The target was a DUF6894 domain-containing protein from Phyllobacterium.

Target sequence: MPLFRFVFDEGEGLDAITPIAFPDHEAAIDAAHKAAKESLIDAVIEGYDPTTWVVRIYNEPGELLKTIFVSDLLRTKTE

Starting nanobody, numbered sequentially along the chain: QVQLQESGGGLVQPGGSLRLSCAASGSPISGYIVGWYRQAPGKQREPVAISLSPRAAFYAEPVKGRFTISRDNAQNKVYLQMNSLKPEDTAVYYCWLRRKGTDDESWGQGTQVTVSS

Modelled complex:
Amino acid sequence: MPLFRFVFDEGEGLDAITPIAFPDHEAAIDAAHKAAKESLIDAVIEGYDPTTWVVRIYNEPGELLKTIFVSDLLRTKTE
Amino acid sequence: QVQLQESGGGLVQPGGSLRLSCAASGSPISGYIVGWYRQAPGKQREPVAISLSPRAAFYAEPVKGRFTISRDNAQNKVYLQMNSLKPEDTAVYYCWLRRKGTDDESWGQGTQVTVSS
């Protein structure tokens, strides 16, 4: 089962998570997208501004598969 | 310095449930990424569940839908609810945390979970 690495950038430094197994890269991207949405909700509740936050997803060799901009999650309902 | 103490491990039958607890001391956990790892005999330690914030978590595929990580910031505790346990879940489970934006991490000593009929 392939491994994927998630890196969160909240402007204070990078938070890399130990590689996690997913069936494929689409499942890893879906998990990251969900985590980004939940992080947005928690940030608003706690009084943070998450609009500059970014989540990057890499495969095991280190190739960038996807960049999720948290600000884009605020616009998906209107497009 | 954050110190971590796990509890709640034990022997359970397949299909059973356990709830692991991790008590943290020395700093509030609200500023940390927290999680649970496990290590089966002869295998490398692997992530099971990682909590970024109260709602945001990642789960390894083998436990997805069966395990739930949660945290209680007021009591400074992290939990792992483990349902529908299988023999393959037999391992030492470790509580882990890392201060956001840093490499400053801490590990518990581990608690044994054994799933056997």
């Amino acid at each position: 089962m392939p491994l994927f690495r998630f890196v969160f950038d909240e402007g204070e430094g990078l938070d890399a998570i130990t590689p996690i197994a997913f069936p494929d890269h689409e499942a890893a991207i879906d998990a990251a997208h969900k985590a980004a949405k939940e992080s947005l909700i928690d940030a608003v509740i706690e009084g943070y501004d998450p609009t500059t936050w970014v989540v990057r997803i890499y495969n095991e060799p280190g190739e960038l598969l996807k960049t999720i901009f948290v600000s884009d999650l605020l616009r998906t309902k209107t497009e | 310095q954050v110190q971590l103490q796990e509890s709640g491990g034990g022997l359970v039958q397949p299909g059973g449930s356990l709830r692991l607890s991790c008590a943290a001391s020395g700093s509030p956990i609200s500023g940390y990424i927290v999680g649970w790892y496990r290590q089966a005999p002869g295998k490398q330690r692997e992530p099971v569940a990682i909590s970024l914030s109260p709602r945001a978590a990642f789960y390894a595929e083998p436990v997805k839908g069966r395990f739930t990580i949660s945290r209680d910031n007021a009591q400074n505790k992290v939990y792992l609810q483990m349902n529908s346990l299988k023999p393959e879940d037999t391992a030492v489970y470790y509580c882990w945390l890392r201060r956001k934006g840093t490499d400053d991490e801490s590990w518990g000593q581990g608690t044994q979970v054994t799933v056997s009929s």

Nothing was measured in the lab, and every structure and effect reported here was computed.

## Variant 1

L52V shortened the binder's Leu52 in CDR2, which lay against the target's strand residues Phe8 and Ile17. Predicted binding rose, and the variant became the baseline. Val52 kept both contacts. Elsewhere, binder Ile33 reached target Ile17, while binder Pro47 lost target Ile20 and binder Phe58 lost Ile17. The smaller hydrophobic side chain may have fitted the strands more easily, although these shifts did not clearly explain the gain.

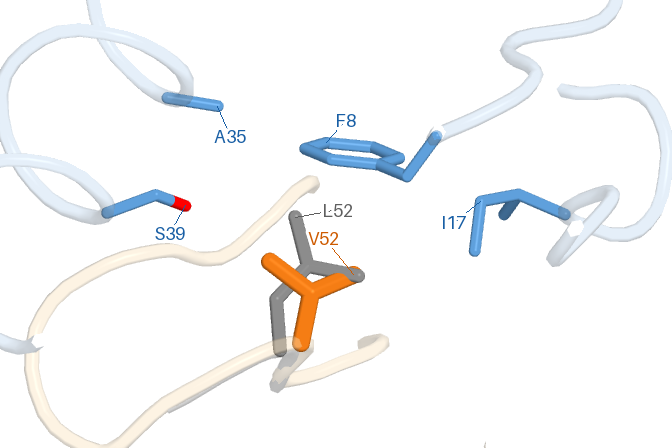
L52V near target Phe8, Ile17, Ala35 and Ser39, with the old side chain gray, the new one orange and target residues blue. The close-ups each come from a single predicted structure, whose polar contacts are dashed; the text counts only contacts that most of the models share.

## Variant 2

R55M+F58N+Y59W+K100S changed CDR2 and CDR3. Binder Arg55 and Lys100 had formed salt bridges with target Asp42 and Glu10, respectively. Phe58 had filled a hydrophobic patch comprising target Phe6, Phe8, Ile20, Ala31, Ala32 and Ala35, and Tyr59 had grazed Ile20. The model estimated that binding was greatly diminished, and it could not place the binder reliably. Lost charge pairs and a polar residue in the patch were both plausible causes.

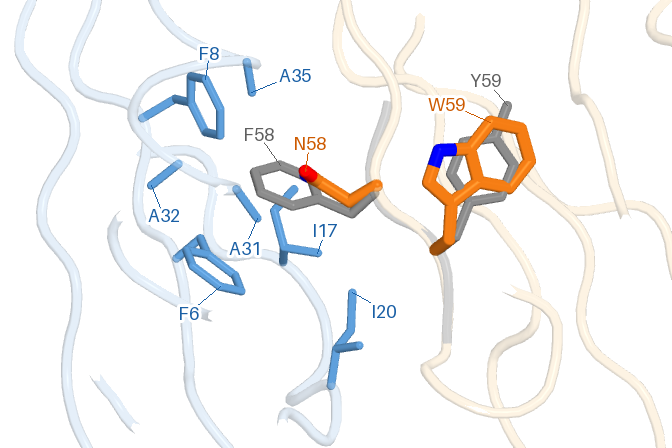
F58N and Y59W overlaid on the baseline pose, near target Phe6, Phe8, Ile20 and Ala35.

## Variant 3

G101T added a side chain to the binder's Gly101 in CDR3, whose backbone was hydrogen-bonded to target Asp15. With this mutation, predicted binding weakened. Thr101 only brushed Asp15, and binder Ile33 lost target Ile17, although binder Phe58 gained Ile17 and Lys100 gained Asp15. A side chain here probably disturbed the close backbone approach that glycine allowed.

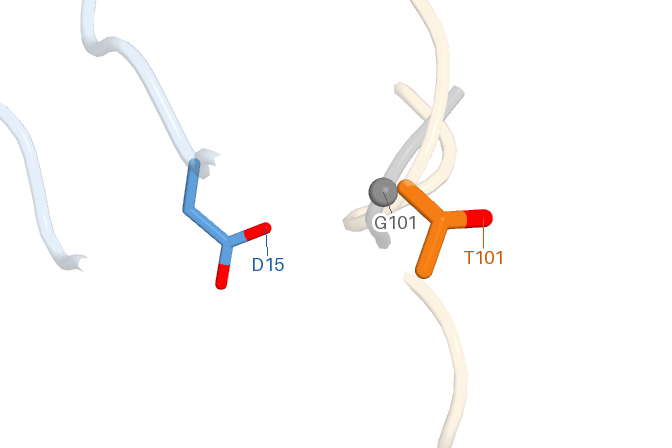
G101T beside target Asp15.

## Variant 4

F58W enlarged the binder's aromatic residue in the hydrophobic patch around target Phe6, Phe8 and Ile20. The model indicated a much weaker interface and gave no dependable arrangement of the complex. Tryptophan is also largely nonpolar, so the likely difficulty was that its bulk exceeded the available space.

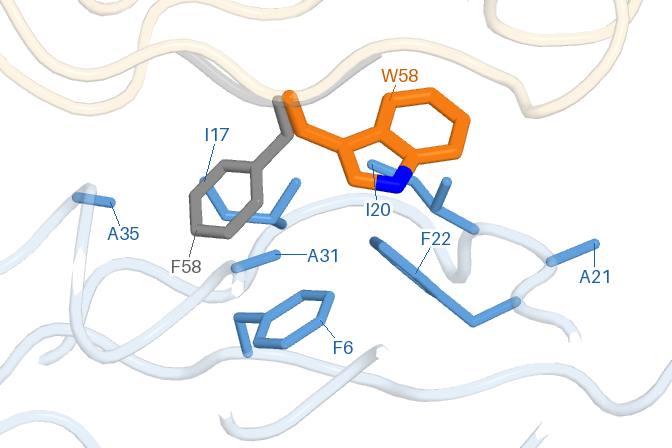
F58W overlaid on the baseline pose, near target Phe6, Ile20, Phe22 and Ala35.

## Variant 5

S53A+F58Q+Y59F+R98G replaced the binder's Phe58 in the patch and Tyr59 at the edge of target Ile20. It also replaced Ser53 and Arg98, which were hydrogen-bonded to target Asp42 and the Ala16 backbone, respectively. Binding was expected to be far weaker, and the binder's position was uncertain. Glutamine probably suited the nonpolar patch poorly, but its effect could not be separated from the removal of hydrogen-bonding groups.

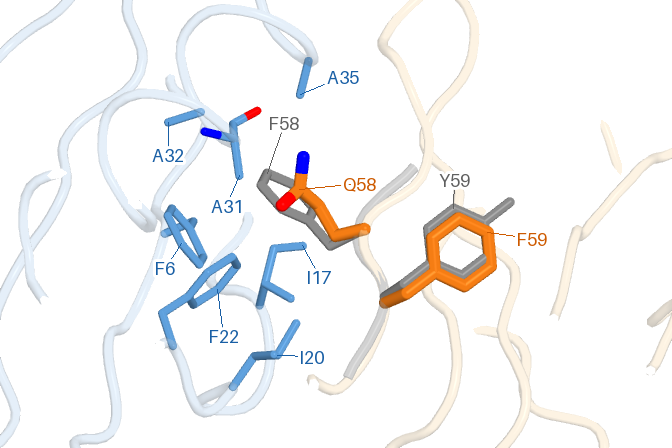
F58Q and Y59F overlaid on the baseline pose, near target Phe6, Ile20, Phe22 and Ala35.

## Variant 6

I33V+P54V+R55G+G101D involved all three CDRs. Binder Ile33 had touched target Asp15 and Ile17, and Gly101 had bonded to Asp15. Pro54 had rested on the helix residue Asp42, while Arg55 had paired with Asp42 and lain along Glu38 and Ile41. Predicted binding deteriorated sharply against the baseline, and no credible complex emerged. The variant may have loosened its hold on the helix and the strand at once.

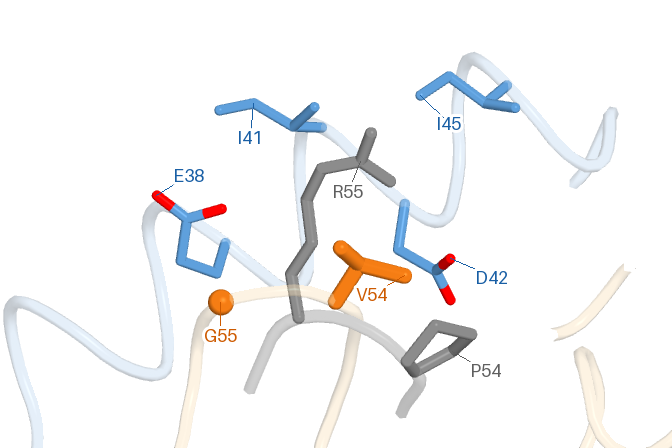
R55G and P54V near target Glu38, Ile41, Asp42 and Ile45.

## Variant 7

F58E substituted an acid for the binder's Phe58, which sat among target Phe6, Phe8, Ile20 and several alanines. Predicted binding dropped steeply, and the docking was unreliable. Burying a carboxylate among nonpolar groups strips away its water without supplying a partner, which likely accounted for the loss.

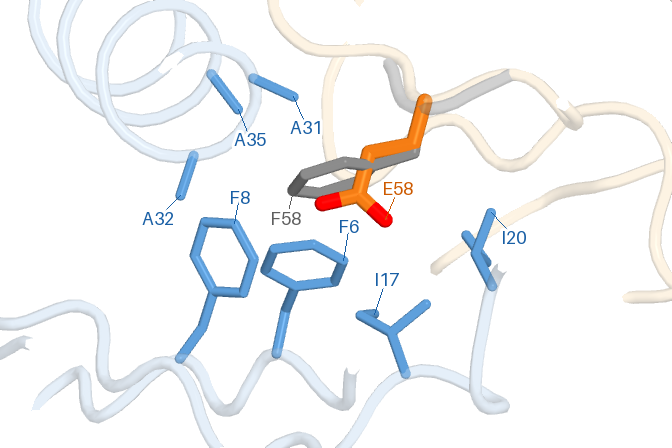
F58E overlaid on the baseline pose, near target Phe6, Phe8, Ile20 and Ala35.

## Variant 8

F58I exchanged the same binder ring in the hydrophobic patch for a branched aliphatic side chain. The model estimated that this boosted binding, and the variant became the baseline, carrying L52V+F58I. Ile58 kept target Phe6, Phe8, Ile20 and Ala35, gave up Ala31 and Ala32, and reached Phe22.

In the binder's framework, Pro47 regained target Ile20 and Glu61 formed a backbone-to-backbone hydrogen bond with target Ala21. Binder Ile33 lost target Ile17. Together with the tryptophan and glutamate results, this suggested that a compact nonpolar residue let the framework settle against the target loop.

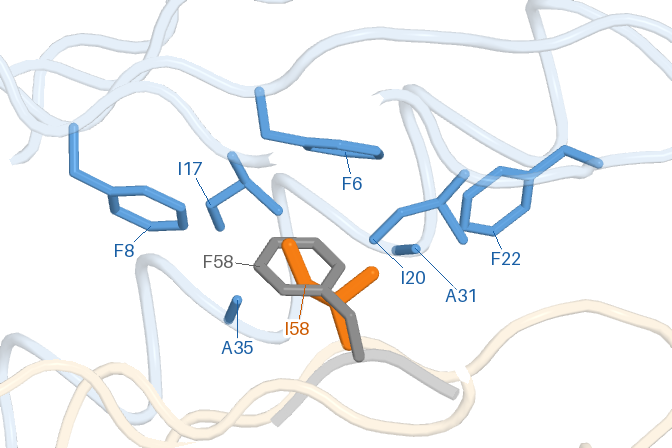
F58I near target Phe6, Phe8, Ile20, Phe22 and Ala35.

## Variant 9

I33L+P54F+R55K+G101E altered the binder's Ile33 and Gly101, both at target Asp15, and its Pro54 and Arg55, both at target Asp42. With these mutations, predicted binding weakened greatly. Leu33 still touched Asp15, and Phe54 and Lys55 bonded to Asp42 through their backbones. However, lysine did not reproduce the salt bridge, and Glu101 had no stable partner. Binder Glu61 also lost target Met1 and Ala21, and binder Lys100 lost target Glu10. The cost probably reflected these scattered losses together.

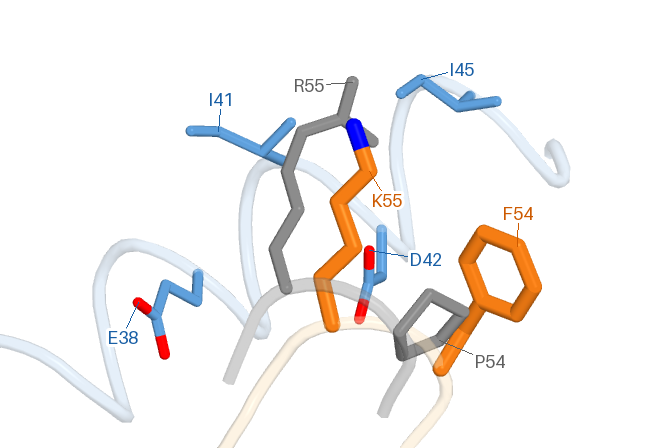
R55K and P54F near target Glu38, Ile41, Asp42 and Ile45.

## Variant 10

G101D placed an acid at the binder's Gly101, whose backbone bonded to target Asp15. The model indicated a weaker interface. Asp101 lost the hydrogen bond and barely met Asp15. Charge repulsion may have contributed, but neutral threonine had also been unfavorable, which pointed to the loss of glycine itself.

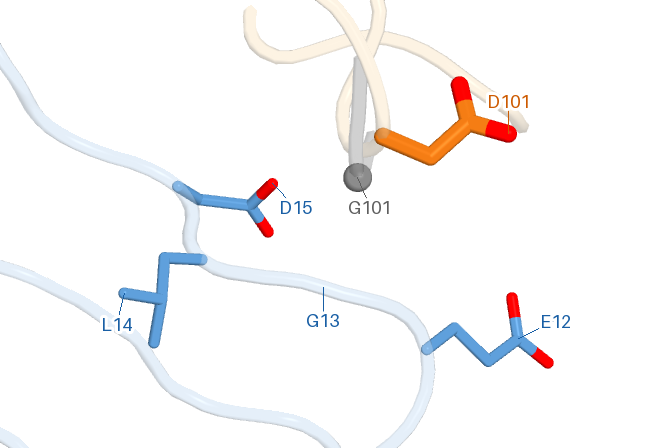
G101D near target Glu12, Gly13, Leu14 and Asp15.

## Variant 11

S53T+I58L+Y59P+T102R changed the binder's Ser53, bonded to target Asp42, and Ile58 in the patch. It also changed Tyr59, which skimmed target Ile20 and Phe22, and Thr102, which skimmed Asp15. Binding was expected to be weaker. Thr53 kept its bond and added target Ser39, Leu58 traded Phe22 for Ala31, and Pro59 and Arg102 remained marginal. With so much preserved, the contacts did not explain the decline.

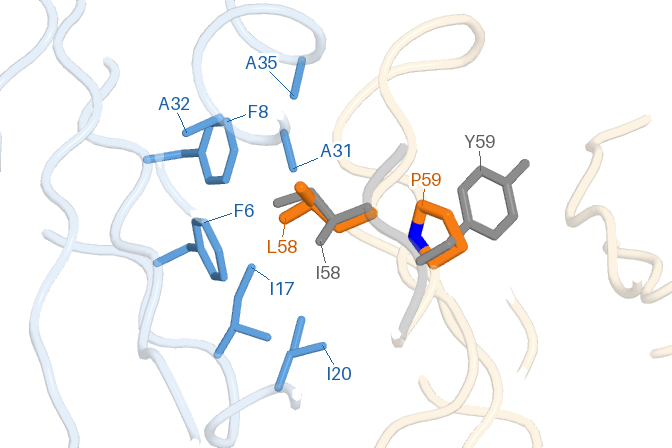
I58L and Y59P near target Phe6, Phe8, Ile20 and Ala35.

## Variant 12

V52I+I58F+Y59N+G101I enlarged the binder's Val52, on target Phe8, and restored phenylalanine in place of Ile58 in the patch. It also replaced the peripheral Tyr59 and the Asp15-bonded Gly101. Predicted binding fell far below the baseline. Ile52 and Phe58 both reached target Ile17, and Asn59 grazed Phe22, but Ile101 lost the backbone bond. Binder Pro47 and Lys100 lost target Thr18 and Glu10, respectively. Reversing F58I and removing the glycine probably outweighed the added packing.

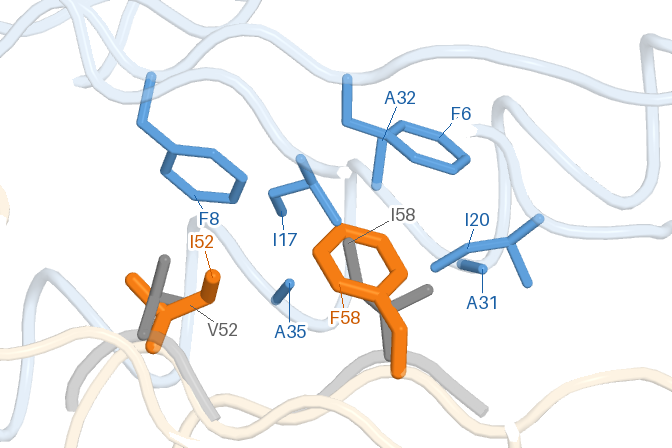
I58F and V52I near target Phe6, Phe8, Ile17 and Ile20.

## Variant 13

P54I replaced the binder's Pro54 in CDR2, which rested on target Asp42. Predicted binding stayed about level, and the baseline was retained. Ile54 formed a backbone hydrogen bond to Asp42, using an amide hydrogen that proline lacks. That bond may simply have offset the loss of proline's packing and rigidity.

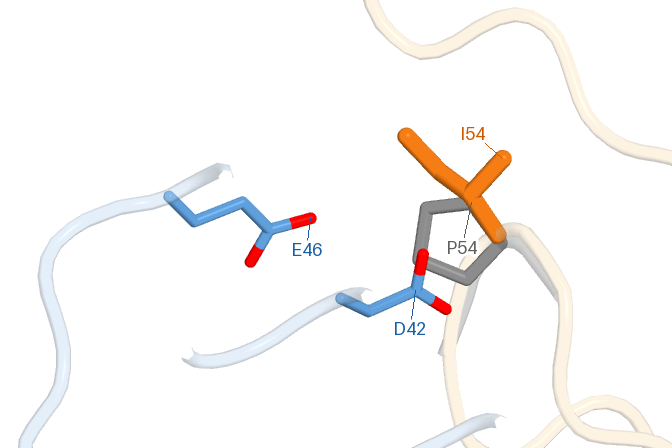
P54I near target Asp42 and Glu46.

## Variant 14

I50G+V52S+S53G+Y59D changed four CDR2 residues. Binder Ile50 had lain on target Ile17 and Val52 on Phe8, while Ser53 had bonded to Asp42 and Tyr59 had skimmed Ile20 and Phe22. The model estimated greatly diminished binding and left the binder's orientation unresolved. The smaller residues likely left the target's hydrophobic strand surface uncovered, and the new glycines may have made the loop too flexible.

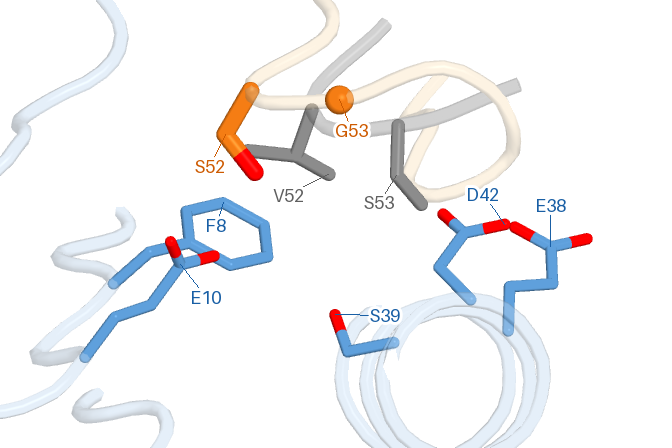
V52S and S53G near target Phe8, Ser39 and Asp42.

## Variant 15

I33H introduced a polar ring at the binder's Ile33 in CDR1, which lay against target Asp15. With this mutation, predicted binding weakened. His33 kept that contact and added a hydrogen bond to Asp15, so the contacts alone did not account for the result. The bond may not have repaid the cost of shielding polar groups from water.

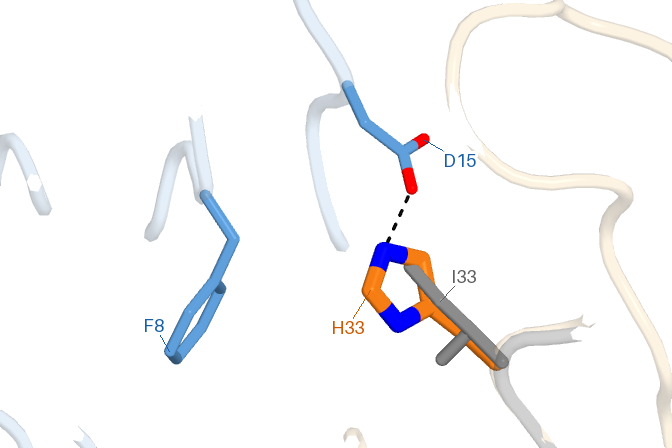
I33H near target Phe8 and Asp15.

## Variant 16

G101E put a longer acid at the binder's Gly101, the backbone partner of target Asp15. The model indicated a weakened interface. Glu101 lost that bond and only brushed target Glu12, Gly13 and Leu14, while binder Pro47 lost target Thr18. As with threonine and aspartate, the side chain appeared to keep the backbone from its bonding position.

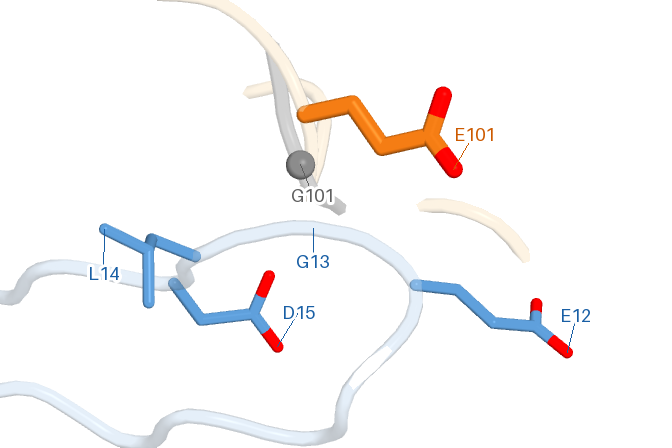
G101E near target Glu12, Gly13, Leu14 and Asp15.

## Variant 17

S53A+R55L+K100L+G101P put nonpolar residues at the binder's Ser53 and Arg55, which engaged target Asp42, and at Lys100 and Gly101, which engaged Glu10 and Asp15, respectively. Binding was expected to be much weaker, and no trustworthy structure of the complex resulted. The new side chains could not pair with these acids, and proline cannot donate a backbone hydrogen bond, so several losses probably compounded.

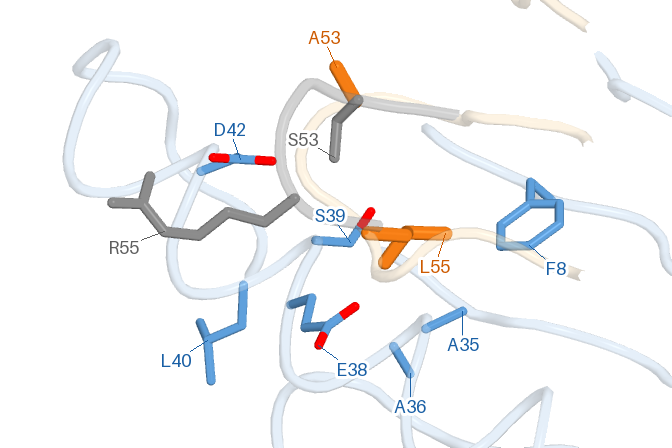
R55L and S53A overlaid on the baseline pose, near target Glu38, Ser39 and Asp42.

## Variant 18

I33R+S53G+R55W+Y59A replaced the binder's Ile33 at target Asp15, Ser53 and Arg55 at Asp42, and Tyr59 beside Ile20 and Phe22. Predicted binding deteriorated markedly against the baseline. Arg33 touched target Phe8 and formed salt bridges with Glu10 and Asp15. Binder Arg98 also paired with Asp15, and Val52 reached target Ala35.

However, Gly53 lost its hydrogen bond, Trp55 lacked the salt bridge, and Ala59 remained peripheral. Binder Ala56, Ile58 and Glu61 lost target Ser39, Ala35 and Ala21, respectively. The new charge pairs apparently could not compensate for a looser hold on the helix and loop.

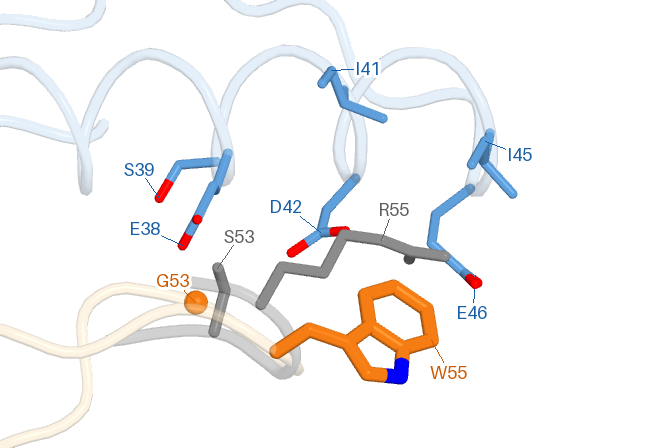
R55W and S53G near target Glu38, Ser39, Ile41 and Asp42.

## Variant 19

A56S+A57T+R98K+K100R added hydroxyls in CDR2 and swapped basic residues in CDR3. Binder Ala56 had rested on target Ala35, Glu38 and Ser39, and Ala57 had grazed Ala35. Arg98 had bonded to the target's Ala16 backbone, and Lys100 had paired with Glu10. Predicted binding rose, and the variant became the baseline.

Ser56 hydrogen-bonded to target Ser39 and the Ala35 backbone. Thr57 bonded to Lys34 and, through its backbone, to both Lys34 and Glu38. Lys98 formed a salt bridge with Asp15, whereas Arg100 only brushed Glu10 and Asp15. Binder Arg55 lost target Glu38, and Ile58 lost Phe22. Small hydroxyl side chains plausibly suited the polar face of the helix, but no mutation was tested alone, so none could be given the credit.

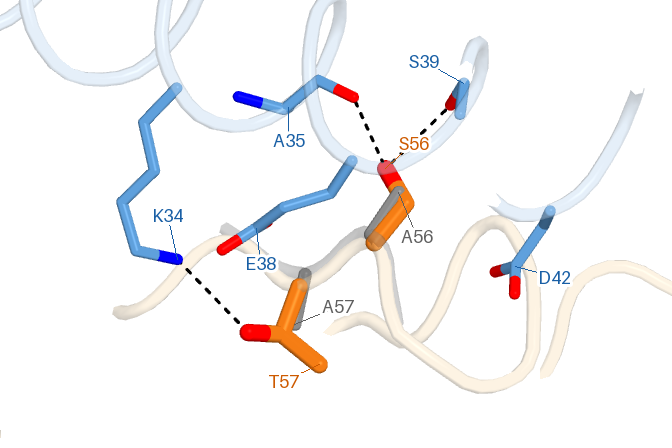
A56S and A57T near target Lys34, Ala35, Glu38 and Ser39.

## Final design and target preferences

The best design carried L52V+A56S+A57T+F58I+R98K+K100R. It had a confidently modelled interface and was predicted to bind far better than the starting nanobody.

Final sequence: QVQLQESGGGLVQPGGSLRLSCAASGSPISGYIVGWYRQAPGKQREPVAISVSPRSTIYAEPVKGRFTISRDNAQNKVYLQMNSLKPEDTAVYYCWLKRRGTDDESWGQGTQVTVSS

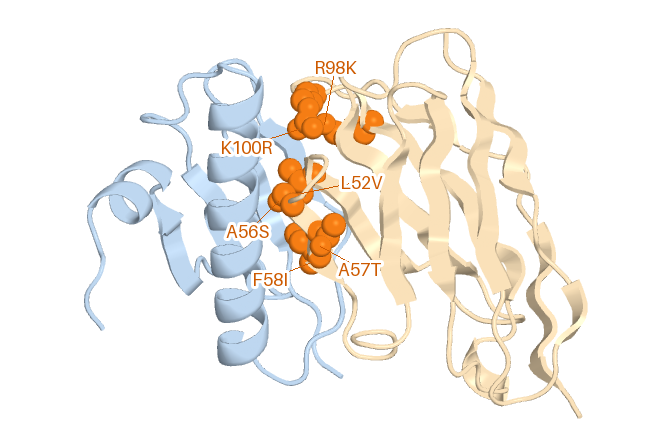
The final complex, with the target pale blue, the binder pale orange and side chains that differ from the start shown as orange spheres.

The predictions favored compact hydrophobic side chains against the target's nonpolar surface. Isoleucine at binder position 58 covered target Phe6, Phe8, Ile20 and Ala35, while valine at 52 met Phe8. Binder Ile33 and Ile50 lay on target Ile17.

At the target helix, the favored design offered polar partners: Ser53 and Arg55 for Asp42, and Ser56 and Thr57 for the stretch from Lys34 to Ser39. Evidence for these came only from contacts and combined mutations. Position 54 tolerated either proline or isoleucine.

At target Asp15, the predictions favored glycine at binder position 101, and the best design also supplied a salt bridge from Lys98. The framework residues Tyr37, Pro47 and Glu61, which were never varied, held the target loop from Thr18 to Pro23.

The predictions argued against tryptophan or an acid at binder position 58, histidine at 33, and every side chain tried at 101. Every variant that replaced Arg55 also fared poorly, though always alongside other mutations. Added hydrogen bonds or salt bridges did not ensure better predicted binding, and the variants that advanced all preserved both the hydrophobic packing and the bonds to target Asp15 and Asp42.